# Reviewing a minibinder against an H-type lectin domain

The starting design is a 69-residue minibinder, modelled with its strands lying against those of an H-type lectin domain-containing protein from Alphaproteobacteria.

Target sequence, possibly one domain of the protein: MCGFRAMKLFSSHPVAIQQGDEAMFSDFENGGDMWTGSGSRERRKPVLFEQTFRSTPVVMVTISLWDVDTSAAVRAEVKAENVTPEGFELVFRTWADTRVARLRLGWTAIGDMRNEDDWDVI

Starting design: NNLLPSVTQIIKIKMSDSILGLDEFTTYETQYAKVNGKEIEIEYEFKWKKIAPKHILVYLKKIIIKLRN

Predicted structure:
Amino acid sequence: MCGFRAMKLFSSHPVAIQQGDEAMFSDFENGGDMWTGSGSRERRKPVLFEQTFRSTPVVMVTISLWDVDTSAAVRAEVKAENVTPEGFELVFRTWADTRVARLRLGWTAIGDMRNEDDWDVI
Amino acid sequence: NNLLPSVTQIIKIKMSDSILGLDEFTTYETQYAKVNGKEIEIEYEFKWKKIAPKHILVYLKKIIIKLRN
């Protein structure tokens, strides 16, 4: 059973948004160096997309939750590194006397999705 | 001829004495990117809560994504 159907043609690729939120550390409970240490400190976490993008997406990262000591200035640098269509690496850095008890990073990836129907016909 | 954007955002947060004197307040942040020639704007709403004498909890309350042009 198969009917012929007219195909509606569009000039753009679909853009998709994938999002997540990752626990990076909980150093208050574990006596980890983000809470107890000083100087330059870094944590990384790999992320795999549930659906592979067609091409390298744009990934934006923000701190979605942290618990910080107020006795020192709060210093944070967050980013996505090694971004590919399949995934990327979350990166958090702090420095000097900043003390971070726990941290979560939120991420938003925006890009073209692989699509069995590409309506970009010309 | 079009450059596909791959954007990594760096967020630096400094606290002031006037902010640290509040029990709770809200801040906003905006990030920009370009994807397939489309301008993307992501707006964040953060809540800041003093949960103990020397502890502030900051969390993302709302995220809004806008397509521009």

The binder's fourth strand pairs with the target, its I56, V58 and L60 making backbone hydrogen bonds to target V68, W66 and S64. Its second and third strands cover a largely hydrophobic surface formed by target V58, M60, T108 and I110.

All structures and outcomes here come from computation, and none from experiment. Each step alters the template, meaning the best design so far, and is compared with it.

## Step 1: V35→I

Binder V35, in the second strand, rests against target V58 and I110. With isoleucine there, the design scores about level with the template, which stays. I35 keeps both contacts and reaches target P57, while binder I40 picks up target M60. The site seems to have room for an extra carbon without rewarding it.

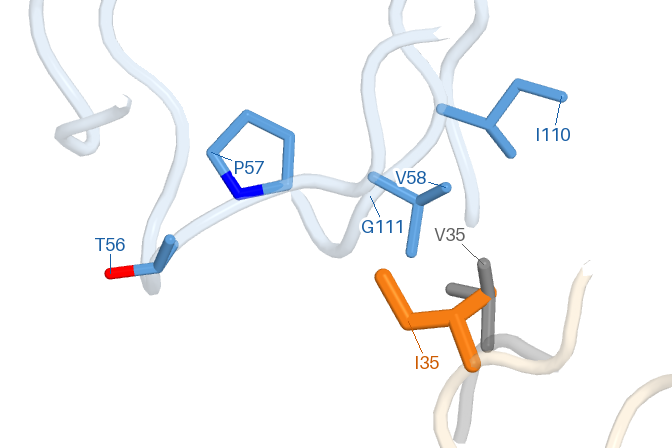
V35→I near target P57, V58 and I110, with the old side chain gray, the new one orange and target residues blue. Here and below, any dashes link polar atoms that lie close in one sampled model; the text follows the consensus of the predictions, so the two can differ.

## Step 2: A33→I

Binder A33, on the same strand, sits against target M60. The change is predicted to diminish binding and is dropped. The variant has no reliable pose, so its contacts cannot be read. One possibility is that a branched side chain crowds a space suited to alanine's methyl group.

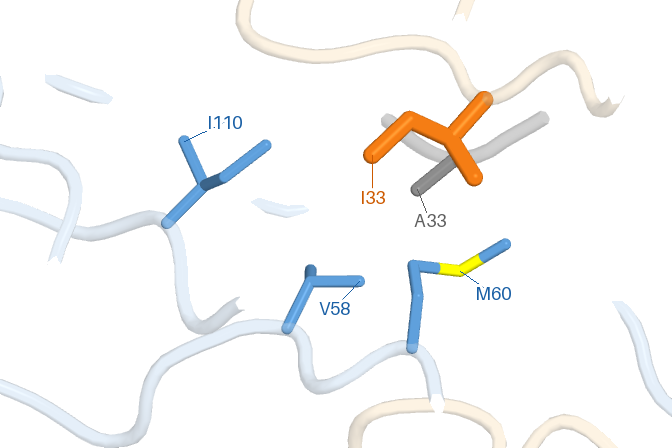
A33→I beside target V58, M60 and I110.

## Step 3: H55→R

Binder H55, in the fourth strand, touches target F28, W35 and D67 and hydrogen-bonds to that aspartate. Arginine scores far above the template and is carried forward.

R55 still lies against both aromatic rings and now forms a salt bridge with D67. Elsewhere, binder P5 gains a backbone hydrogen bond with target V59, and binder S6 meets target A80. Arginine probably suits the site because its flat, positively charged end can lie against aromatics while pairing with a carboxylate, whereas histidine is shorter and usually neutral.

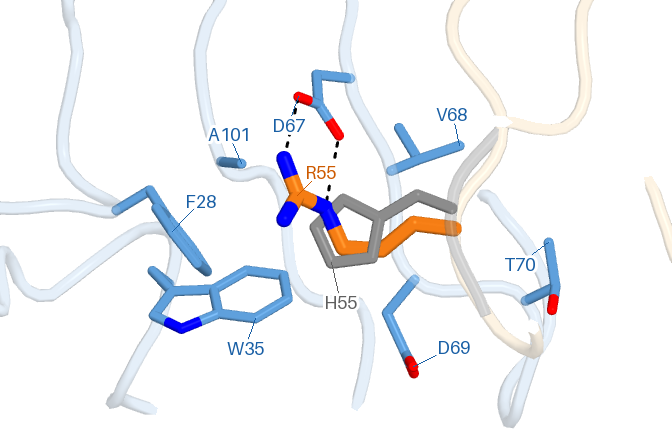
H55→R among target F28, W35 and D67.

## Step 4: R55→L and I56→V

Binder R55 engages target F28, W35 and D67, while its neighbour I56 pairs with the backbone of target V68 and touches T70. Together these changes are predicted to diminish binding sharply, and neither is kept.

L55 touches target W35, D67 and V68 but gives up F28 and the salt bridge. V56 retains the isoleucine's contacts. New contacts elsewhere, including a hydrogen bond from binder Q9 to target T62, do not compensate. The lost charge pair is the likeliest cause, although neither change is tested alone.

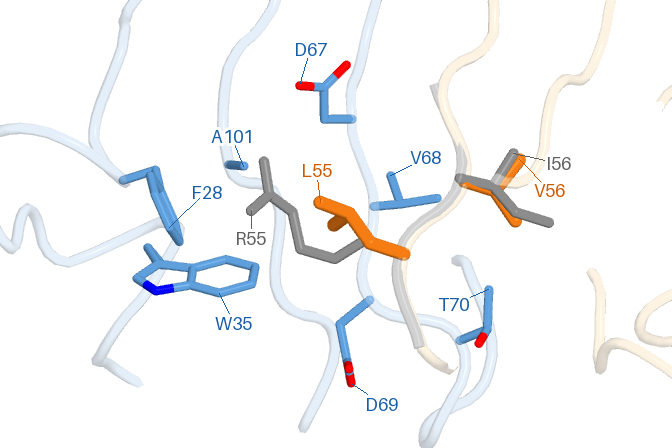
R55→L and I56→V with target F28, W35, D67, V68 and T70.

## Step 5: I56→F and I63→K

Both positions lie in the binder's fourth strand, where I56 contacts target V68 and T70, and I63 only grazes target Q19 and T108. The pair scores above the template and takes its place.

F56 keeps the backbone bond to V68 and the contact with T70, while K63 hydrogen-bonds to Q19 and T108. Binder K54 and R55 also settle against target S71 and D67, respectively, and binder I11 loses touch with the target's own I63. Lysine plausibly suits its polar neighbours, and the ring may cover T70 better, but the credit cannot be divided.

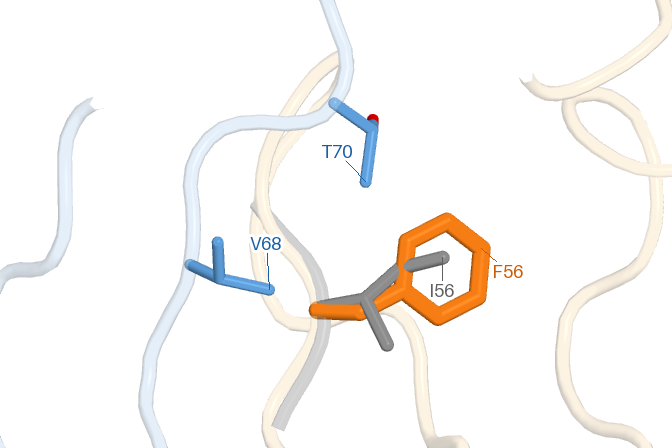
I56→F next to target V68 and T70.

## Step 6: Y32→S

Binder Y32, in the second strand, makes only glancing contact with target M60. Serine leaves predicted binding essentially unchanged, and the template stands. S32 is just as marginal, which suggests that the ring contributes little to the interface.

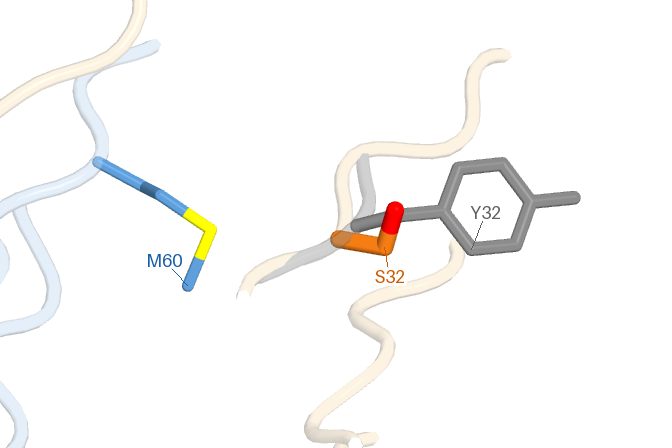
Y32→S near target M60.

## Step 7: K54→G

Binder K54, in the loop before the fourth strand, hydrogen-bonds through its backbone to target T70 and leans on S71. The glycine variant scores on a par with the template and is not adopted. The bonds to T70 survive, though the S71 contact goes and binder R55 packs less closely with target D67. The main chain appears to do the work at position 54.

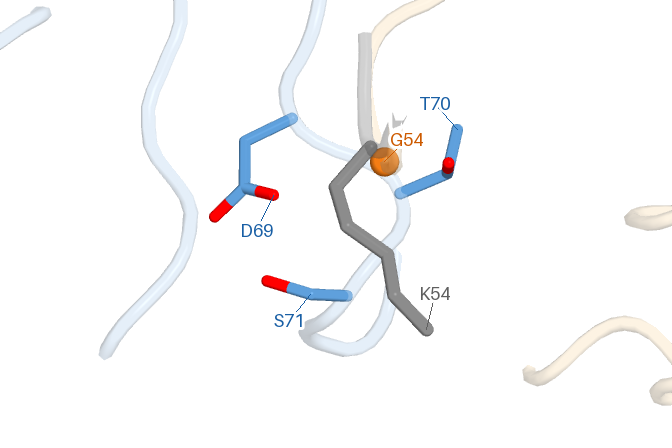
K54→G alongside target D69, T70 and S71.

## Step 8: Q9→Y

Binder Q9, in the first strand, lies against target V78 and shares a backbone hydrogen bond with it. Tyrosine makes no appreciable difference to predicted binding, so glutamine stays. Y9 keeps the backbone bond and loses the packing, which seems to count for little.

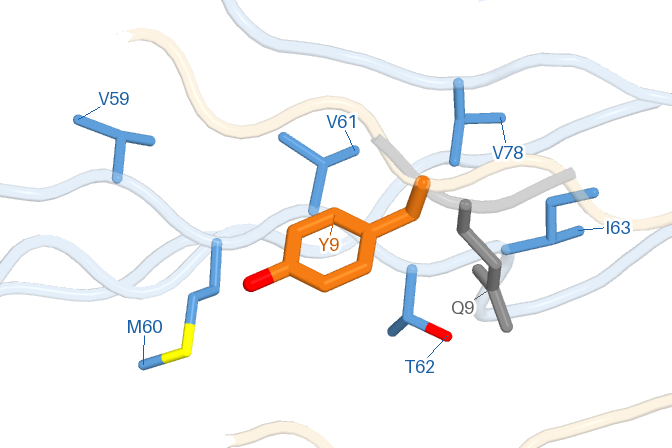
Q9→Y with target V78 and the strand from V59 to I63.

## Step 9: Y44→V and L57→F

Binder Y44, in the third strand, covers target T62, and binder L57, in the fourth, touches target L65 and D67. This variant falls far below the template and is set aside.

V44 has no consistent target contact, and F57 keeps only L65. Binder R55 also loses target W35, and binder Y59 loses target L65. Valine may be too short to reach T62, and the phenyl ring may displace its strand neighbours. Either effect, or both, could explain the drop.

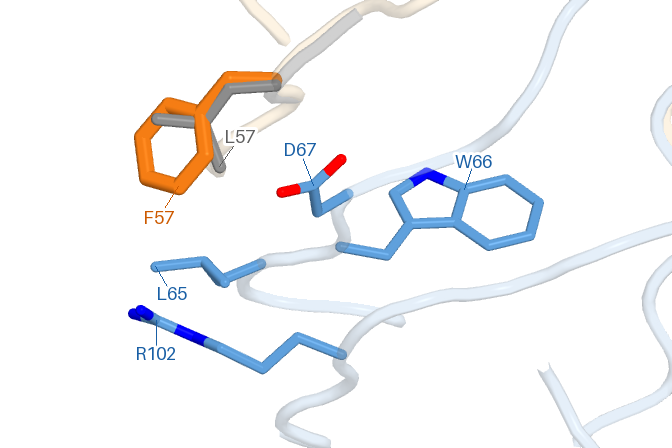
L57→F beside target L65, W66, D67 and R102.

## Step 10: I13→L

Binder I13, in the first strand, makes a backbone hydrogen bond with target V74. The leucine version scores much like the template, which is retained. L13 makes the same bond, as might be expected of a main-chain contact when the side chain keeps its size and character.

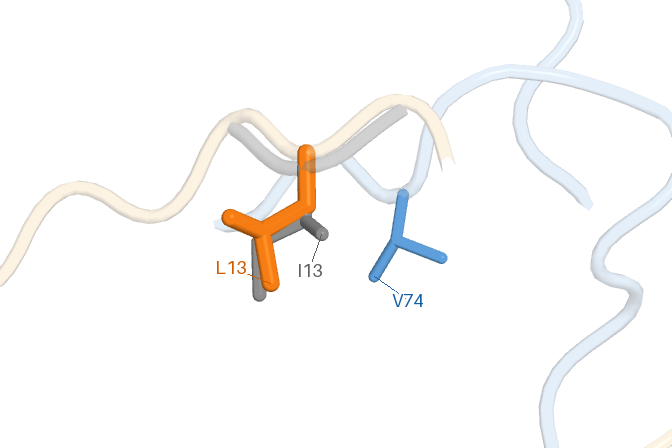
I13→L next to target V74.

## Step 11: N36→H and R55→G

Binder N36, in a loop, hydrogen-bonds to target D112, while binder R55 sits among target F28, W35 and D67. The combination is predicted to diminish binding greatly and is discarded. The variant cannot be placed on the target with confidence. Glycine has no side chain to supply the salt bridge or aromatic contacts, a plausible cause, but H36 may contribute too.

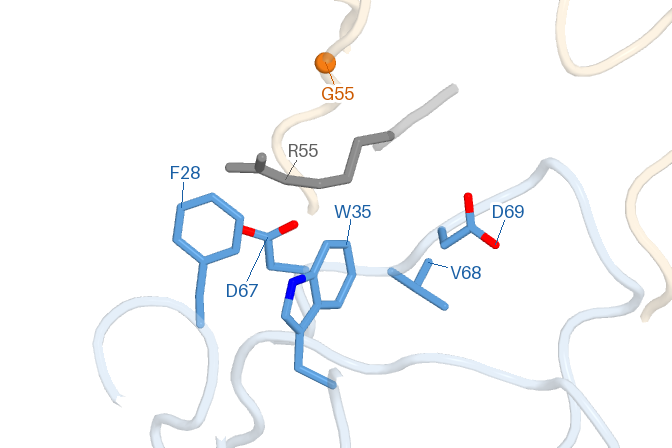
R55→G near target F28, W35 and D67, with the variant laid onto the template's pose.

## Step 12: V35→F

Binder V35 still contacts target V58 and I110. With phenylalanine, predicted binding holds about steady, and the template is unchanged. F35 keeps V58 and trades I110 for target G111 and D112, while binder I40 gains target M60. As with isoleucine, extra bulk seems to be accommodated without benefit.

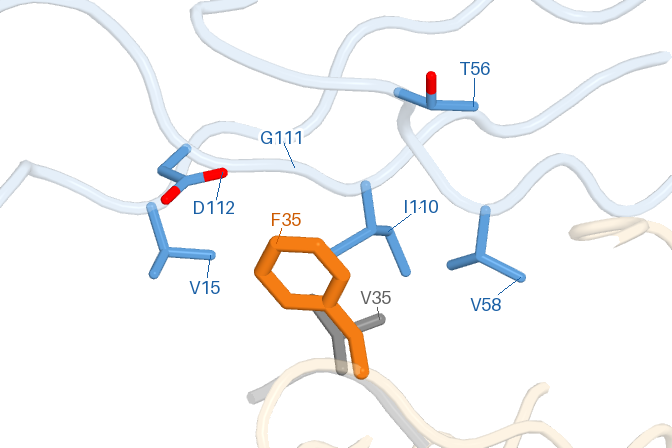
V35→F among target V58, I110, G111 and D112.

## Step 13: K54→R

Binder K54 holds target T70 through backbone bonds and touches S71. Arginine scores roughly even with the template and is not taken up. Like glycine, it preserves the T70 bonds and loses S71, supporting the view that this side chain matters little.

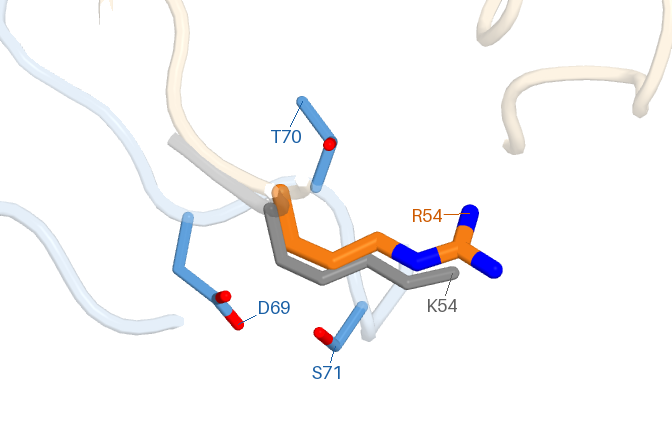
K54→R beside target D69, T70 and S71.

## Step 14: I10→Y

Binder I10, in the first strand, brushes target A76, E77 and W95. The change is neutral for predicted binding, so isoleucine remains. Y10 only skims A76 and E77, and binder V7 gains a backbone bond with target V59. The ring apparently finds no surface to settle on.

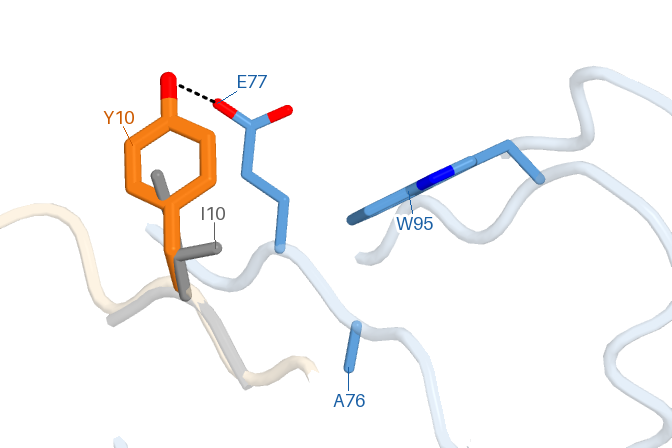
I10→Y near target A76, E77 and W95.

## Step 15: Q9→R and I11→V

Binder Q9 and I11 pair with the backbone of target V78 and A76, respectively, and Q9 also rests on V78. The variant scores about the same as the template and does not replace it.

V11 keeps its bond, but R9 is left with only faint contacts. Binder V7, T8 and R55 lose their packing with target M60, K79 and W35, respectively, while binder E29 gains a hydrogen bond to target T62. The contacts do not readily explain why these losses cost so little.

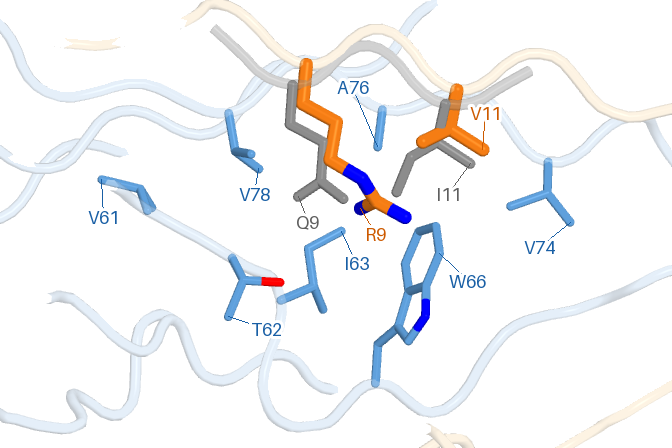
Q9→R and I11→V with target T62, W66, A76 and V78.

## Step 16: M15→F

Binder M15, in a loop after the first strand, touches target T70 in the current template. Phenylalanine is predicted to boost binding, and this variant becomes the template.

F15 spans target T70 and V74. Binder I10, I11 and K38 gain contacts with target E77, I63 and V15, respectively. Binder K54 leaves target S71, and R55 packs less closely with target D67 but keeps the salt bridge. A broad, rigid ring may cover this patch better than flexible methionine and help seat the first strand.

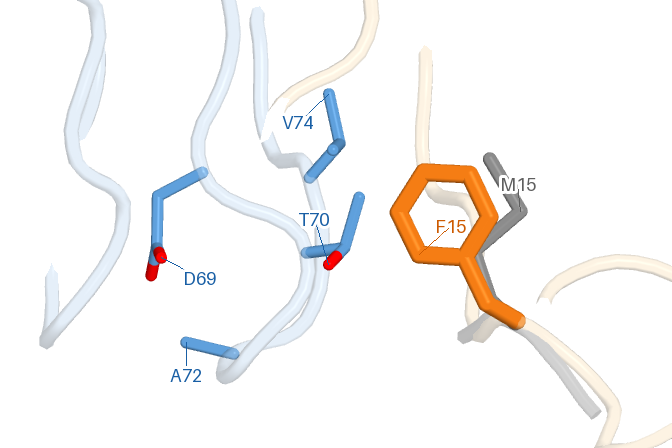
M15→F beside target T70, A72 and V74.

## Step 17: I13→Y and R55→M

Binder I13 bonds to the backbone of target V74, and binder R55 pairs with target D67 while lying against F28 and W35. The result scores far below the template, and both changes are dropped. No dependable pose emerges. Methionine is long but uncharged, so a missing salt bridge would fit the other replacements of R55, although the bulkier Y13 could also interfere.

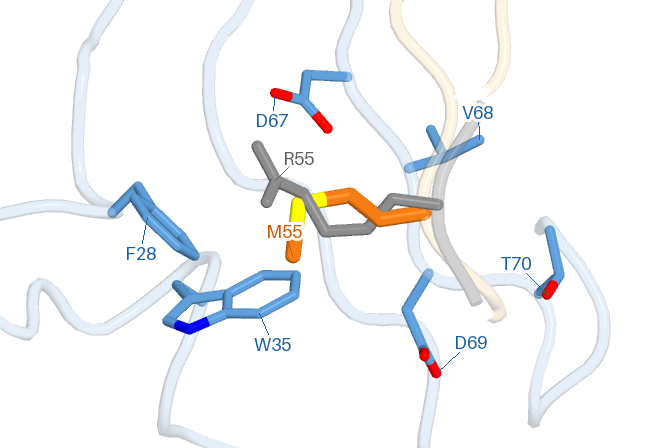
R55→M near target F28, W35 and D67, with the variant superimposed on the template's pose.

## Step 18: I42→L

Binder I42, in the third strand, lies against target M60 and T108. Leucine scores level with the template, which stays. L42 keeps both contacts, and binder V35 and N36 pick up target V15. Either aliphatic shape appears to serve.

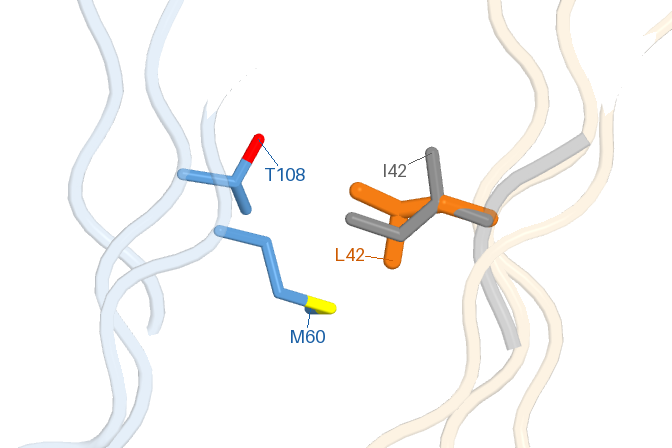
I42→L against target M60 and T108.

## The resulting design

The best design overall is the template from step 16, carrying M15→F, H55→R, I56→F and I63→K. It scores far above the starting design, and its interface is predicted with confidence.

Final sequence: NNLLPSVTQIIKIKFSDSILGLDEFTTYETQYAKVNGKEIEIEYEFKWKKIAPKRFLVYLKKKIIKLRN

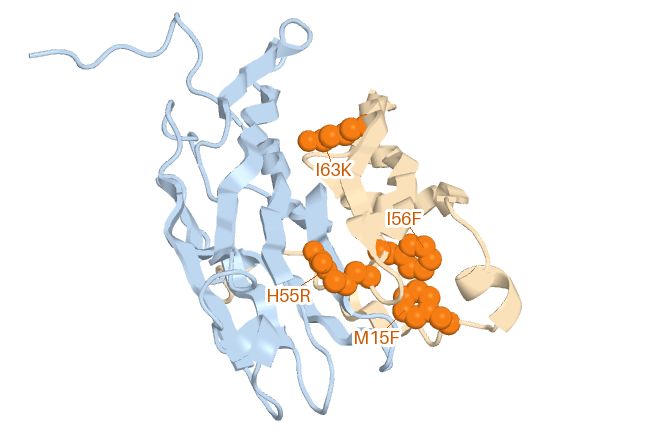
The whole final complex, with the target pale blue, the binder pale orange and side chains that differ from the start as orange spheres.

## What this target wants from a binder

Above all, the predictions favor arginine at binder position 55, pairing with target D67 beside F28 and W35. They also favor phenylalanine at 15, over target T70 and V74. Phenylalanine at 56 and lysine at 63 are supported as a pair, with the lysine donating hydrogen bonds to target Q19 and T108.

Backbone pairing frames the modelled interface, through binder positions 9, 11 and 13 in the first strand and 54, 56, 58 and 60 in and beside the fourth. Hydrophobic side chains at 35, 40 and 42 cover the surface around target V58, M60 and I110. The alternatives tried at binder positions 9, 10, 11, 32, 35, 42 and 54 are tolerated without gain, as is leucine at 13.

The predictions argue against enlarging binder A33 to isoleucine over target M60, and against combining Y44→V with L57→F, so tyrosine and leucine are the safer choices there. They also argue for keeping the charge at 55: every variant that replaces R55 scores far below its template, though each carries a second change as well.